The starting design is a minibinder that lays a strand and a helix against its target, glutathione S-transferase omega from Amniota.

Target sequence: MSGDHSRSLGKGSAAPGPVPAGLIRLYSMRFCPYAQRTRLVLRAKGISHEIININLKNKPDWYFEKNPAGLVPVLETSKGQLIWESPITCEYLDEAFPEKKLMPSDPYERACQKMLLEDFSKAGSVSGMSISISREDIWGLLL

Starting binder sequence: DPEDDELVATFEYDDGTIIRVYQGPDGERYRVVSNKGITLTITLTGEDSEDDDLLIELLATLFYFAINQ

Predicted structure:
């Protein structure tokens, strides 16, 4: 129903205004692997947010003010703070919004999540494979 | 069985990934992710979640890396 999330801002577009109070902004690209982890963390933790997609093939000049490298993801807080690099954004969110901690403290549980990621990577080697995976297990793949 | 099951949604992505959502006769949903003619069928288990589409997008992203790395 919402089609506006598929549109990307490119060269010539107006810079967005300040991030509204109570929100965090994610500069993203639709279906970008690096930004998907950040987007999923925002969803998993129930963080109120807005998403602005950037056309990485025709980047707006104002976007280099958000990240000098012109890459996604970038988080912008309502105070104007900027955080970039996908793993750093995920760690920031898990620390800054601690109520639904995603990083398990138990070393065995962390190991099990990594074992699952390894098995999943192998599933992409052969066409027509099937996997069944618990929703709870997927959350650990974020970090 | 995708031939026999209802196709309930199709999502097409800029990187060439296509995700098709099917519903089996028991009402269970599963997704078939394809890229470059390679397919992966994903069934999510555990407690139901509003975030299933995002979880599938994450798994499709990992699948994309596995195929293109």

The binder's fourth strand pairs with a target strand, with binder T41, T43 and T45 making backbone hydrogen bonds along the stretch from target M129 to R135. The binder's helix rests its leucines on a largely nonpolar surface that includes target L40, F120, I138, L141 and L142. The loop joining strand to helix is rich in acidic residues and passes the target's R43, R135 and W139.

All structures and effects on binding described here come from computation, not from measurement. Each candidate is built on, and compared with, the best design so far, called the template.

## Candidate 1: L44→E

With L44→E, in the binder's fourth strand, computed binding goes down sharply. In the template, the leucine packs against target R135. A glutamate might seem a natural partner for an arginine, but the candidate yields no reliable bound structure, so its contacts are unknown. Arginine has a hydrocarbon stem as well as a charged tip, and the likely reading is that this spot calls for nonpolar packing. L44 stays.

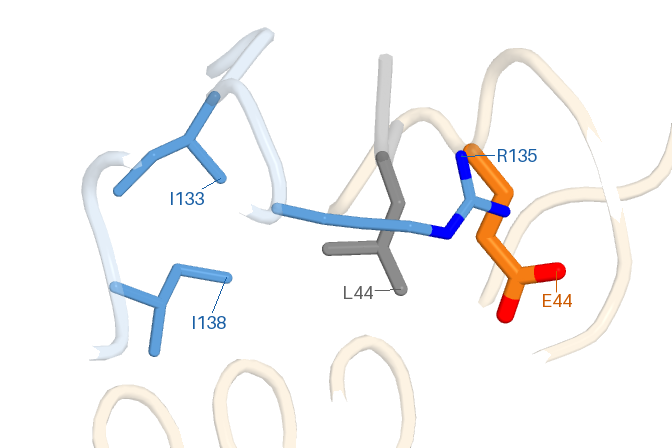
L44→E laid onto the template's pose near target I133, R135 and I138, with the old side chain gray, the new one orange and the target's residues blue. The close-ups each come from a single predicted structure, whose polar contacts are dashed; only those that persist from model to model count as bonds in the text.

## Candidate 2: D51→Y

The change D51→Y, in the loop before the binder's helix, lowers computed binding. The aspartate forms a salt bridge with target R43 and lies against W139. Tyrosine cannot supply that charge and needs much more room. Either could explain the drop, but the candidate's placement is too uncertain to tell, and the template is kept.

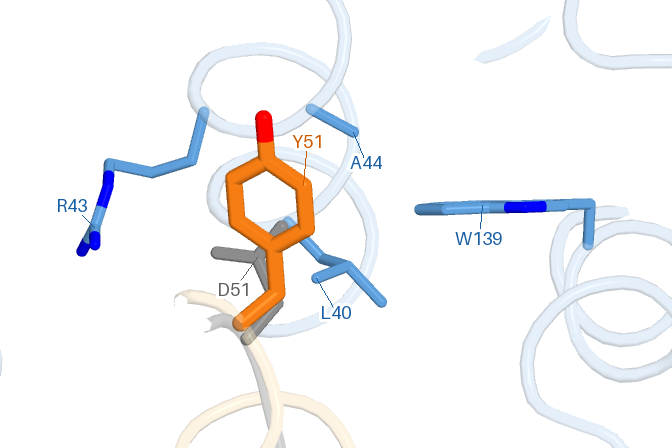
D51→Y with target L40, R43, A44 and W139.

## Candidate 3: L44→H

Computed binding falls steeply when the binder carries L44→H. The leucine's packing against target R135 is given up, and no dependable pose emerges for the histidine. Since histidine is usually neutral, negative charge alone is unlikely to be the trouble at this position. A flat, polar ring seems a poor substitute for a branched hydrocarbon, and the change is dropped.

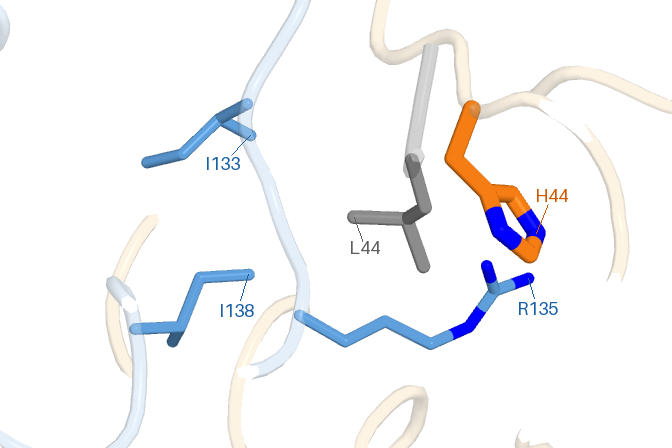
L44→H superimposed on the template's pose beside target I133, R135 and I138.

## Candidate 4: L58→K

L58→K, in the binder's helix, sends computed binding down. The leucine sits against target L40 and L142, hydrocarbon on hydrocarbon. The lysine's contacts cannot be read because the modelled complex is uncertain, but a charged amine would probably have to shed water here with little to gain in return. The template keeps its leucine.

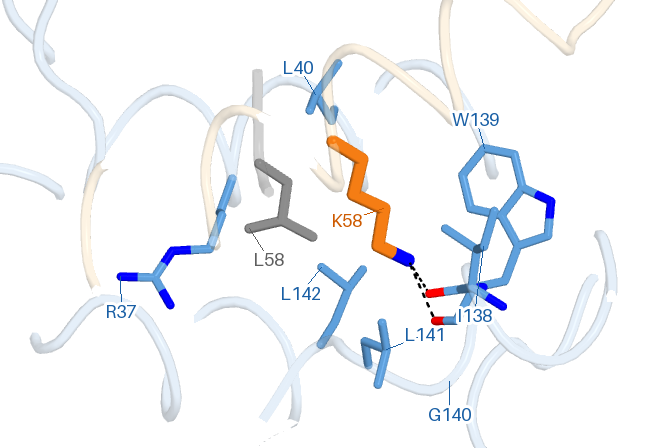
L58→K among target residues that include L40, I138, W139 and L142.

## Candidate 5: L62→H

One turn further along the binder's helix, L62→H leaves computed binding about level. The leucine packs against target L117, F120 and L141. Histidine retains the contacts with L117 and F120 and trades the packing on L141 for a hydrogen bond to that residue's backbone. A polar group is perhaps tolerated because it finds a partner while the ring still covers nonpolar surface. With no advantage shown, the change is not carried forward.

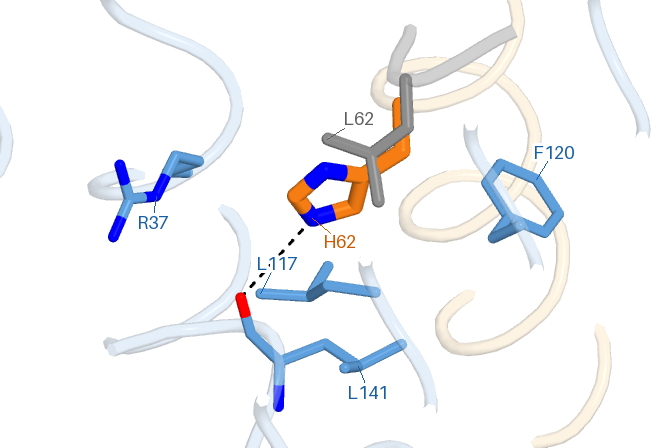
L62→H with target R37, L117, F120 and L141.

## Candidate 6: E47→S

With E47→S, in the binder's loop after the fourth strand, computed binding goes up by a large margin. The glutamate only grazes target R135, whereas the serine engages it through a backbone hydrogen bond. The backbone hydrogen bonds that binder T45 and G46 made to this arginine disappear, though T45 keeps its strand pairing.

The effects reach along the strand. Binder G37 gains a backbone hydrogen bond to target S127, binder L40 reaches target A123, and binder I42 loses touch with target I131. Binder R31 also comes near the like-charged target R135. This mixed exchange does not by itself explain so large a gain. One possibility is that a small, neutral residue lets the acidic loop settle more comfortably. The candidate becomes the template.

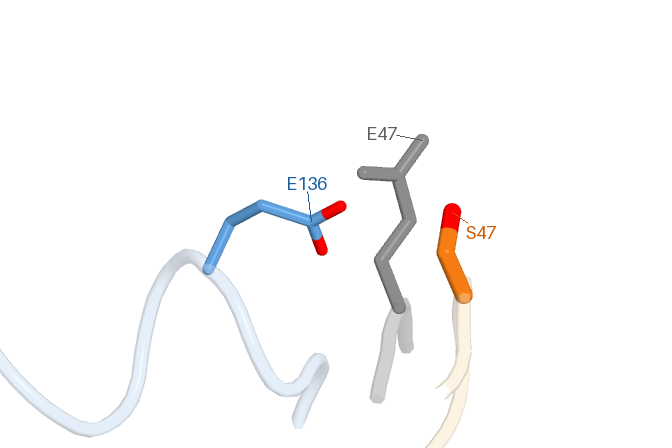
E47→S beside target E136.

## Candidate 7: T39→V

Computed binding holds steady with T39→V, in the binder's fourth strand. Valine has nearly the shape of threonine, with a methyl in place of the hydroxyl. The side-chain hydrogen bond to the backbone of target G128 goes, while the binder's backbone bonds to S127 and G128 remain. The main chain appears to do the useful work here, and the template is unchanged.

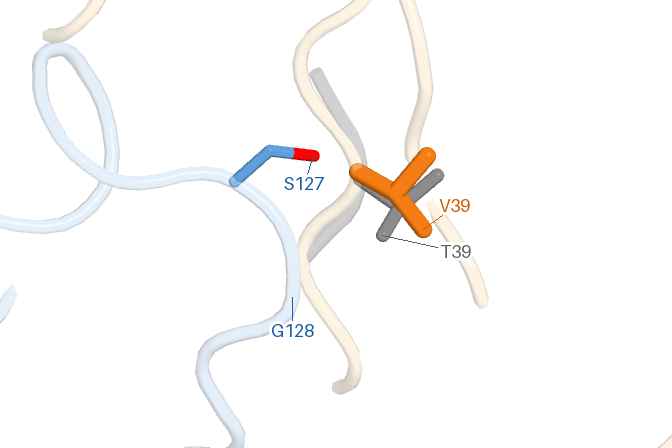
T39→V with target S127 and G128.

## Candidate 8: L44→K

Introducing L44→K into the binder's strand brings computed binding far down. In the current template, the leucine packs against both target R135 and I138, and the lysine version has no trustworthy placement. Repulsion from the arginine could contribute, but glutamate and histidine also fared badly. The explanation that fits all three is a polar group put where nonpolar packing is needed. L44 is retained.

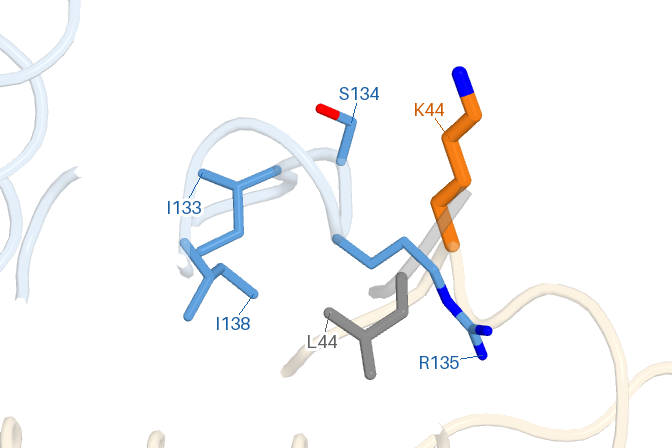
L44→K laid onto the template's pose near target I133, S134, R135 and I138.

## Candidate 9: E50→I

The change E50→I, in the loop leading into the binder's helix, raises computed binding. The glutamate has no lasting contact with the target, while the isoleucine packs against target W139. A tryptophan ring offers a broad face to a branched hydrocarbon, so the gain plausibly comes from covering it.

Other contacts shift too. Binder Y13 meets target P33, binder D14 pairs its backbone with that of target F31, and binder G27 makes a backbone hydrogen bond to target R135. Binder R31 is no longer close to that arginine, which may also help. Against this, binder I38 leaves target S127, and binder T39 loses its side-chain bond to target G128. The candidate is the new template, carrying E47→S/E50→I.

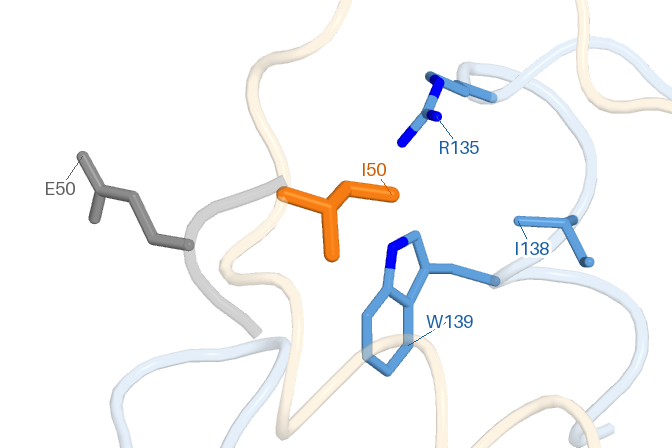
E50→I with target R135, I138 and W139, the old binder laid onto the new pose.

## Candidate 10: D48→A

D48→A, in the same binder loop, makes little difference to computed binding. The aspartate packs against target R135 and forms a salt bridge with it. Alanine loses the bridge but still touches R135, and it adds packing and a backbone hydrogen bond to target E136. Binder G46 also regains its backbone bond to R135. Either these contacts compensate or the salt bridge is worth little, as is common for ion pairs exposed to water. The template stands.

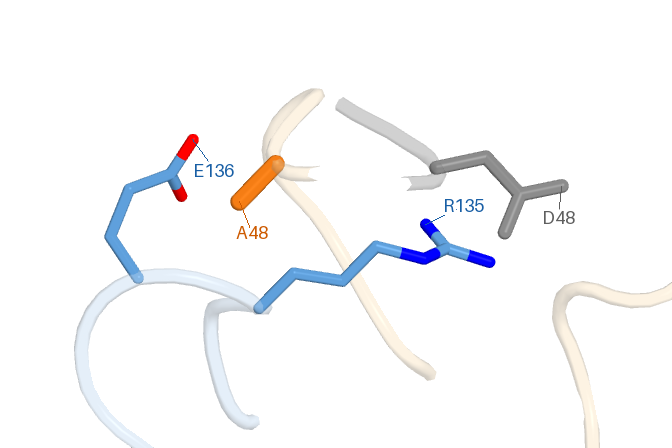
D48→A with target R135 and E136, the old binder superimposed on the new pose.

## Candidate 11: T39→V

On the template that now includes I50, the binder change T39→V again leaves computed binding essentially where it was. Threonine and valine make the same backbone bonds to target S127 and G128. Some packing shifts elsewhere, with binder L40 replacing binder I42 against target I131, to no net effect. The hydroxyl seems dispensable in both settings, and the change is not adopted.

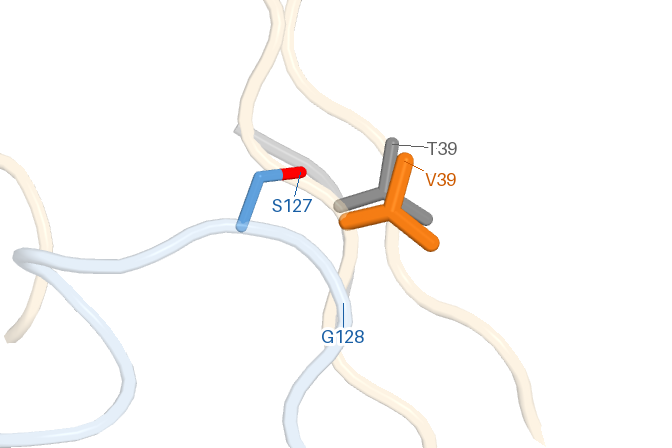
T39→V alongside target S127 and G128.

## Candidate 12: E12→Y

With E12→Y, in the binder's first strand, computed binding scarcely moves. Glutamate and tyrosine alike only brush target F31, so the new ring finds no real aromatic packing. Binder L44 picks up target I138, while binder E57 and T61 lose contacts with target Q36. Position 12 probably lies too far toward the rim for extra bulk to count, and E12 stays.

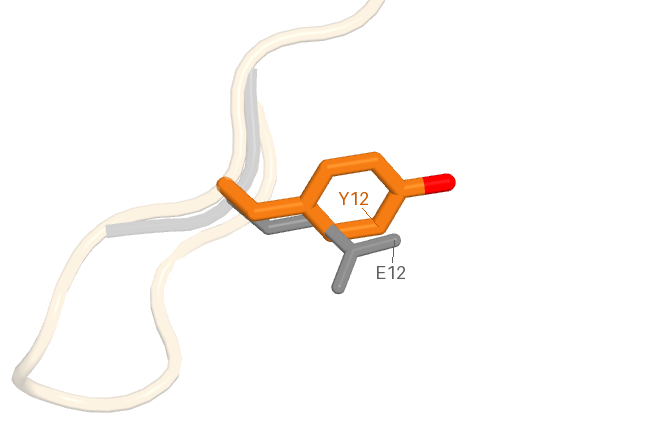
E12→Y, with no target residue close enough to be drawn.

## Candidate 13: L44→D

A large fall in computed binding follows the binder change L44→D. The leucine in this template lies against target I133 and R135, and the aspartate version cannot be placed with confidence. A short acid thus fares like a longer acid, a base and a polar ring. Together they suggest that the leucine's nonpolar bulk supports this end of the strand pairing, and perhaps the binder's own fold as well. The change is discarded.

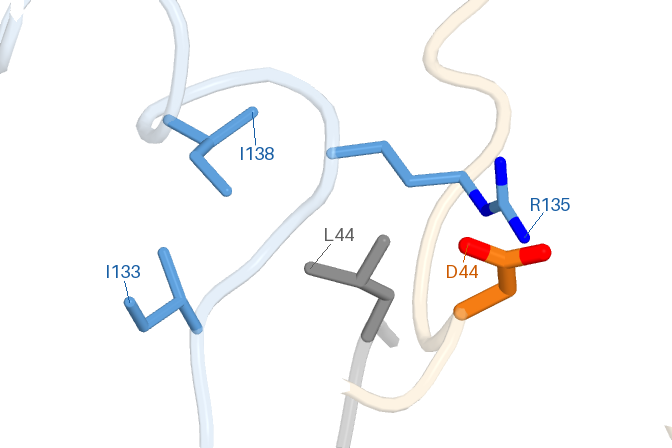
L44→D laid onto the template's pose beside target I133, R135 and I138.

## Candidate 14: G27→E

G27→E, in a binder loop, leaves computed binding much the same. Glycine and glutamate both hydrogen bond to target R135 through the backbone, and the added carboxylate forms no salt bridge. Along the strand, binder L40 takes over target I131 from binder I42, and binder L44 slips off target I133. A contact made by the main chain seems indifferent to the new side chain, so the template remains.

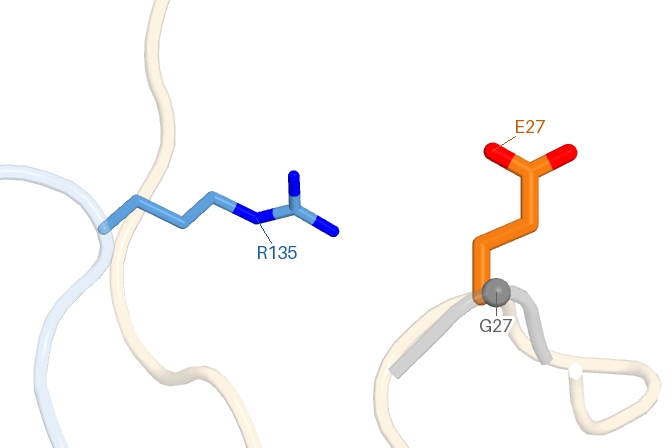
G27→E with target R135.

## Candidate 15: D48→S

Computed binding neither rises nor falls appreciably with D48→S in the binder's loop. Serine keeps the packing against target R135 and gives up the salt bridge, amid some reshuffling of contacts along the strand and helix. Unlike alanine, it gains nothing at target E136, which strengthens the inference that the bridge itself contributes little. The change is not taken up.

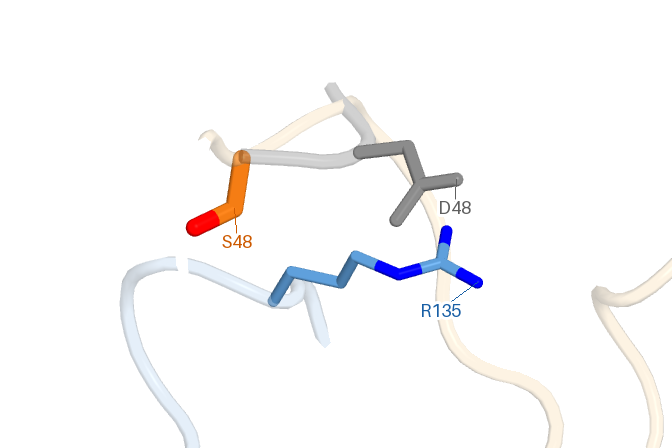
D48→S next to target R135.

## Candidate 16: G27→D

The binder change G27→D has no clear effect on computed binding. Aspartate preserves the glycine's backbone hydrogen bond to target R135 and adds no ion pair. Elsewhere, binder L44 moves from target I133 to I138, binder L40 meets target I131, and binder E57 loses packing on target Q36 and L40. As with glutamate, the acid appears tolerated but unused, and G27 is kept.

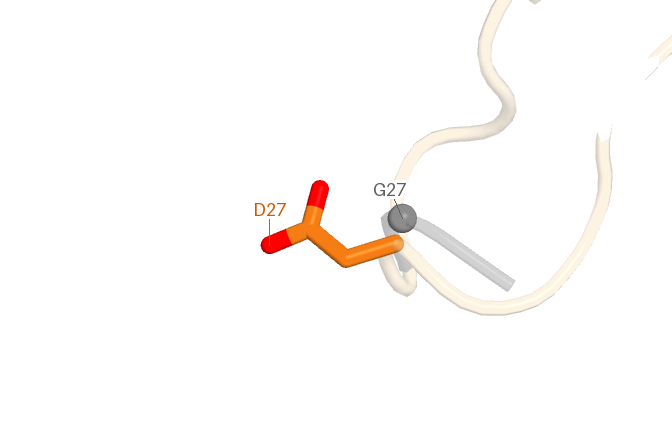
G27→D, with no target residue near enough to be shown.

## The resulting design

The best design overall is candidate 9, which carries E47→S/E50→I. Its predicted binding is far above that of the starting design, and its interface is modelled with confidence.

Final binder sequence: DPEDDELVATFEYDDGTIIRVYQGPDGERYRVVSNKGITLTITLTGSDSIDDDLLIELLATLFYFAINQ

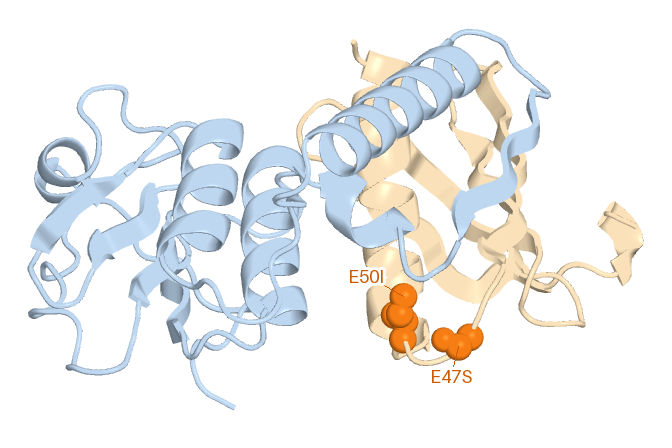
The whole final complex, with the target pale blue, the binder pale orange and the side chains that differ from the start shown as orange spheres.

## What this target wants from a binder

The predictions favor a strand that pairs with the target's backbone from G128 to R135, through binder positions 39, 41, 43 and 45, with nonpolar side chains in between at 40, 42 and 44. Position 44 is the most sensitive of those tested. Leucine suits it, and acids, lysine and histidine are all to be avoided, while other nonpolar residues remain untried.

Beside the strand, the modelled helix covers the target's nonpolar surface with L54, L58 and L62, and its Y64 and F65 rest on target P33. Leucine is favored over lysine at 58, whereas 62 can accept a histidine that finds a backbone partner.

In the connecting loop, the predictions favor serine over glutamate at 47 and a branched hydrocarbon at 50 to meet target W139. Tyrosine at 51 is disfavored, at least in the starting design. Positions 12, 27, 39 and 48 accept the substitutions tried without benefit. Around target R135 in particular, an opposite charge brings no predicted advantage in itself, and the favored design relies on backbone hydrogen bonds and nonpolar packing.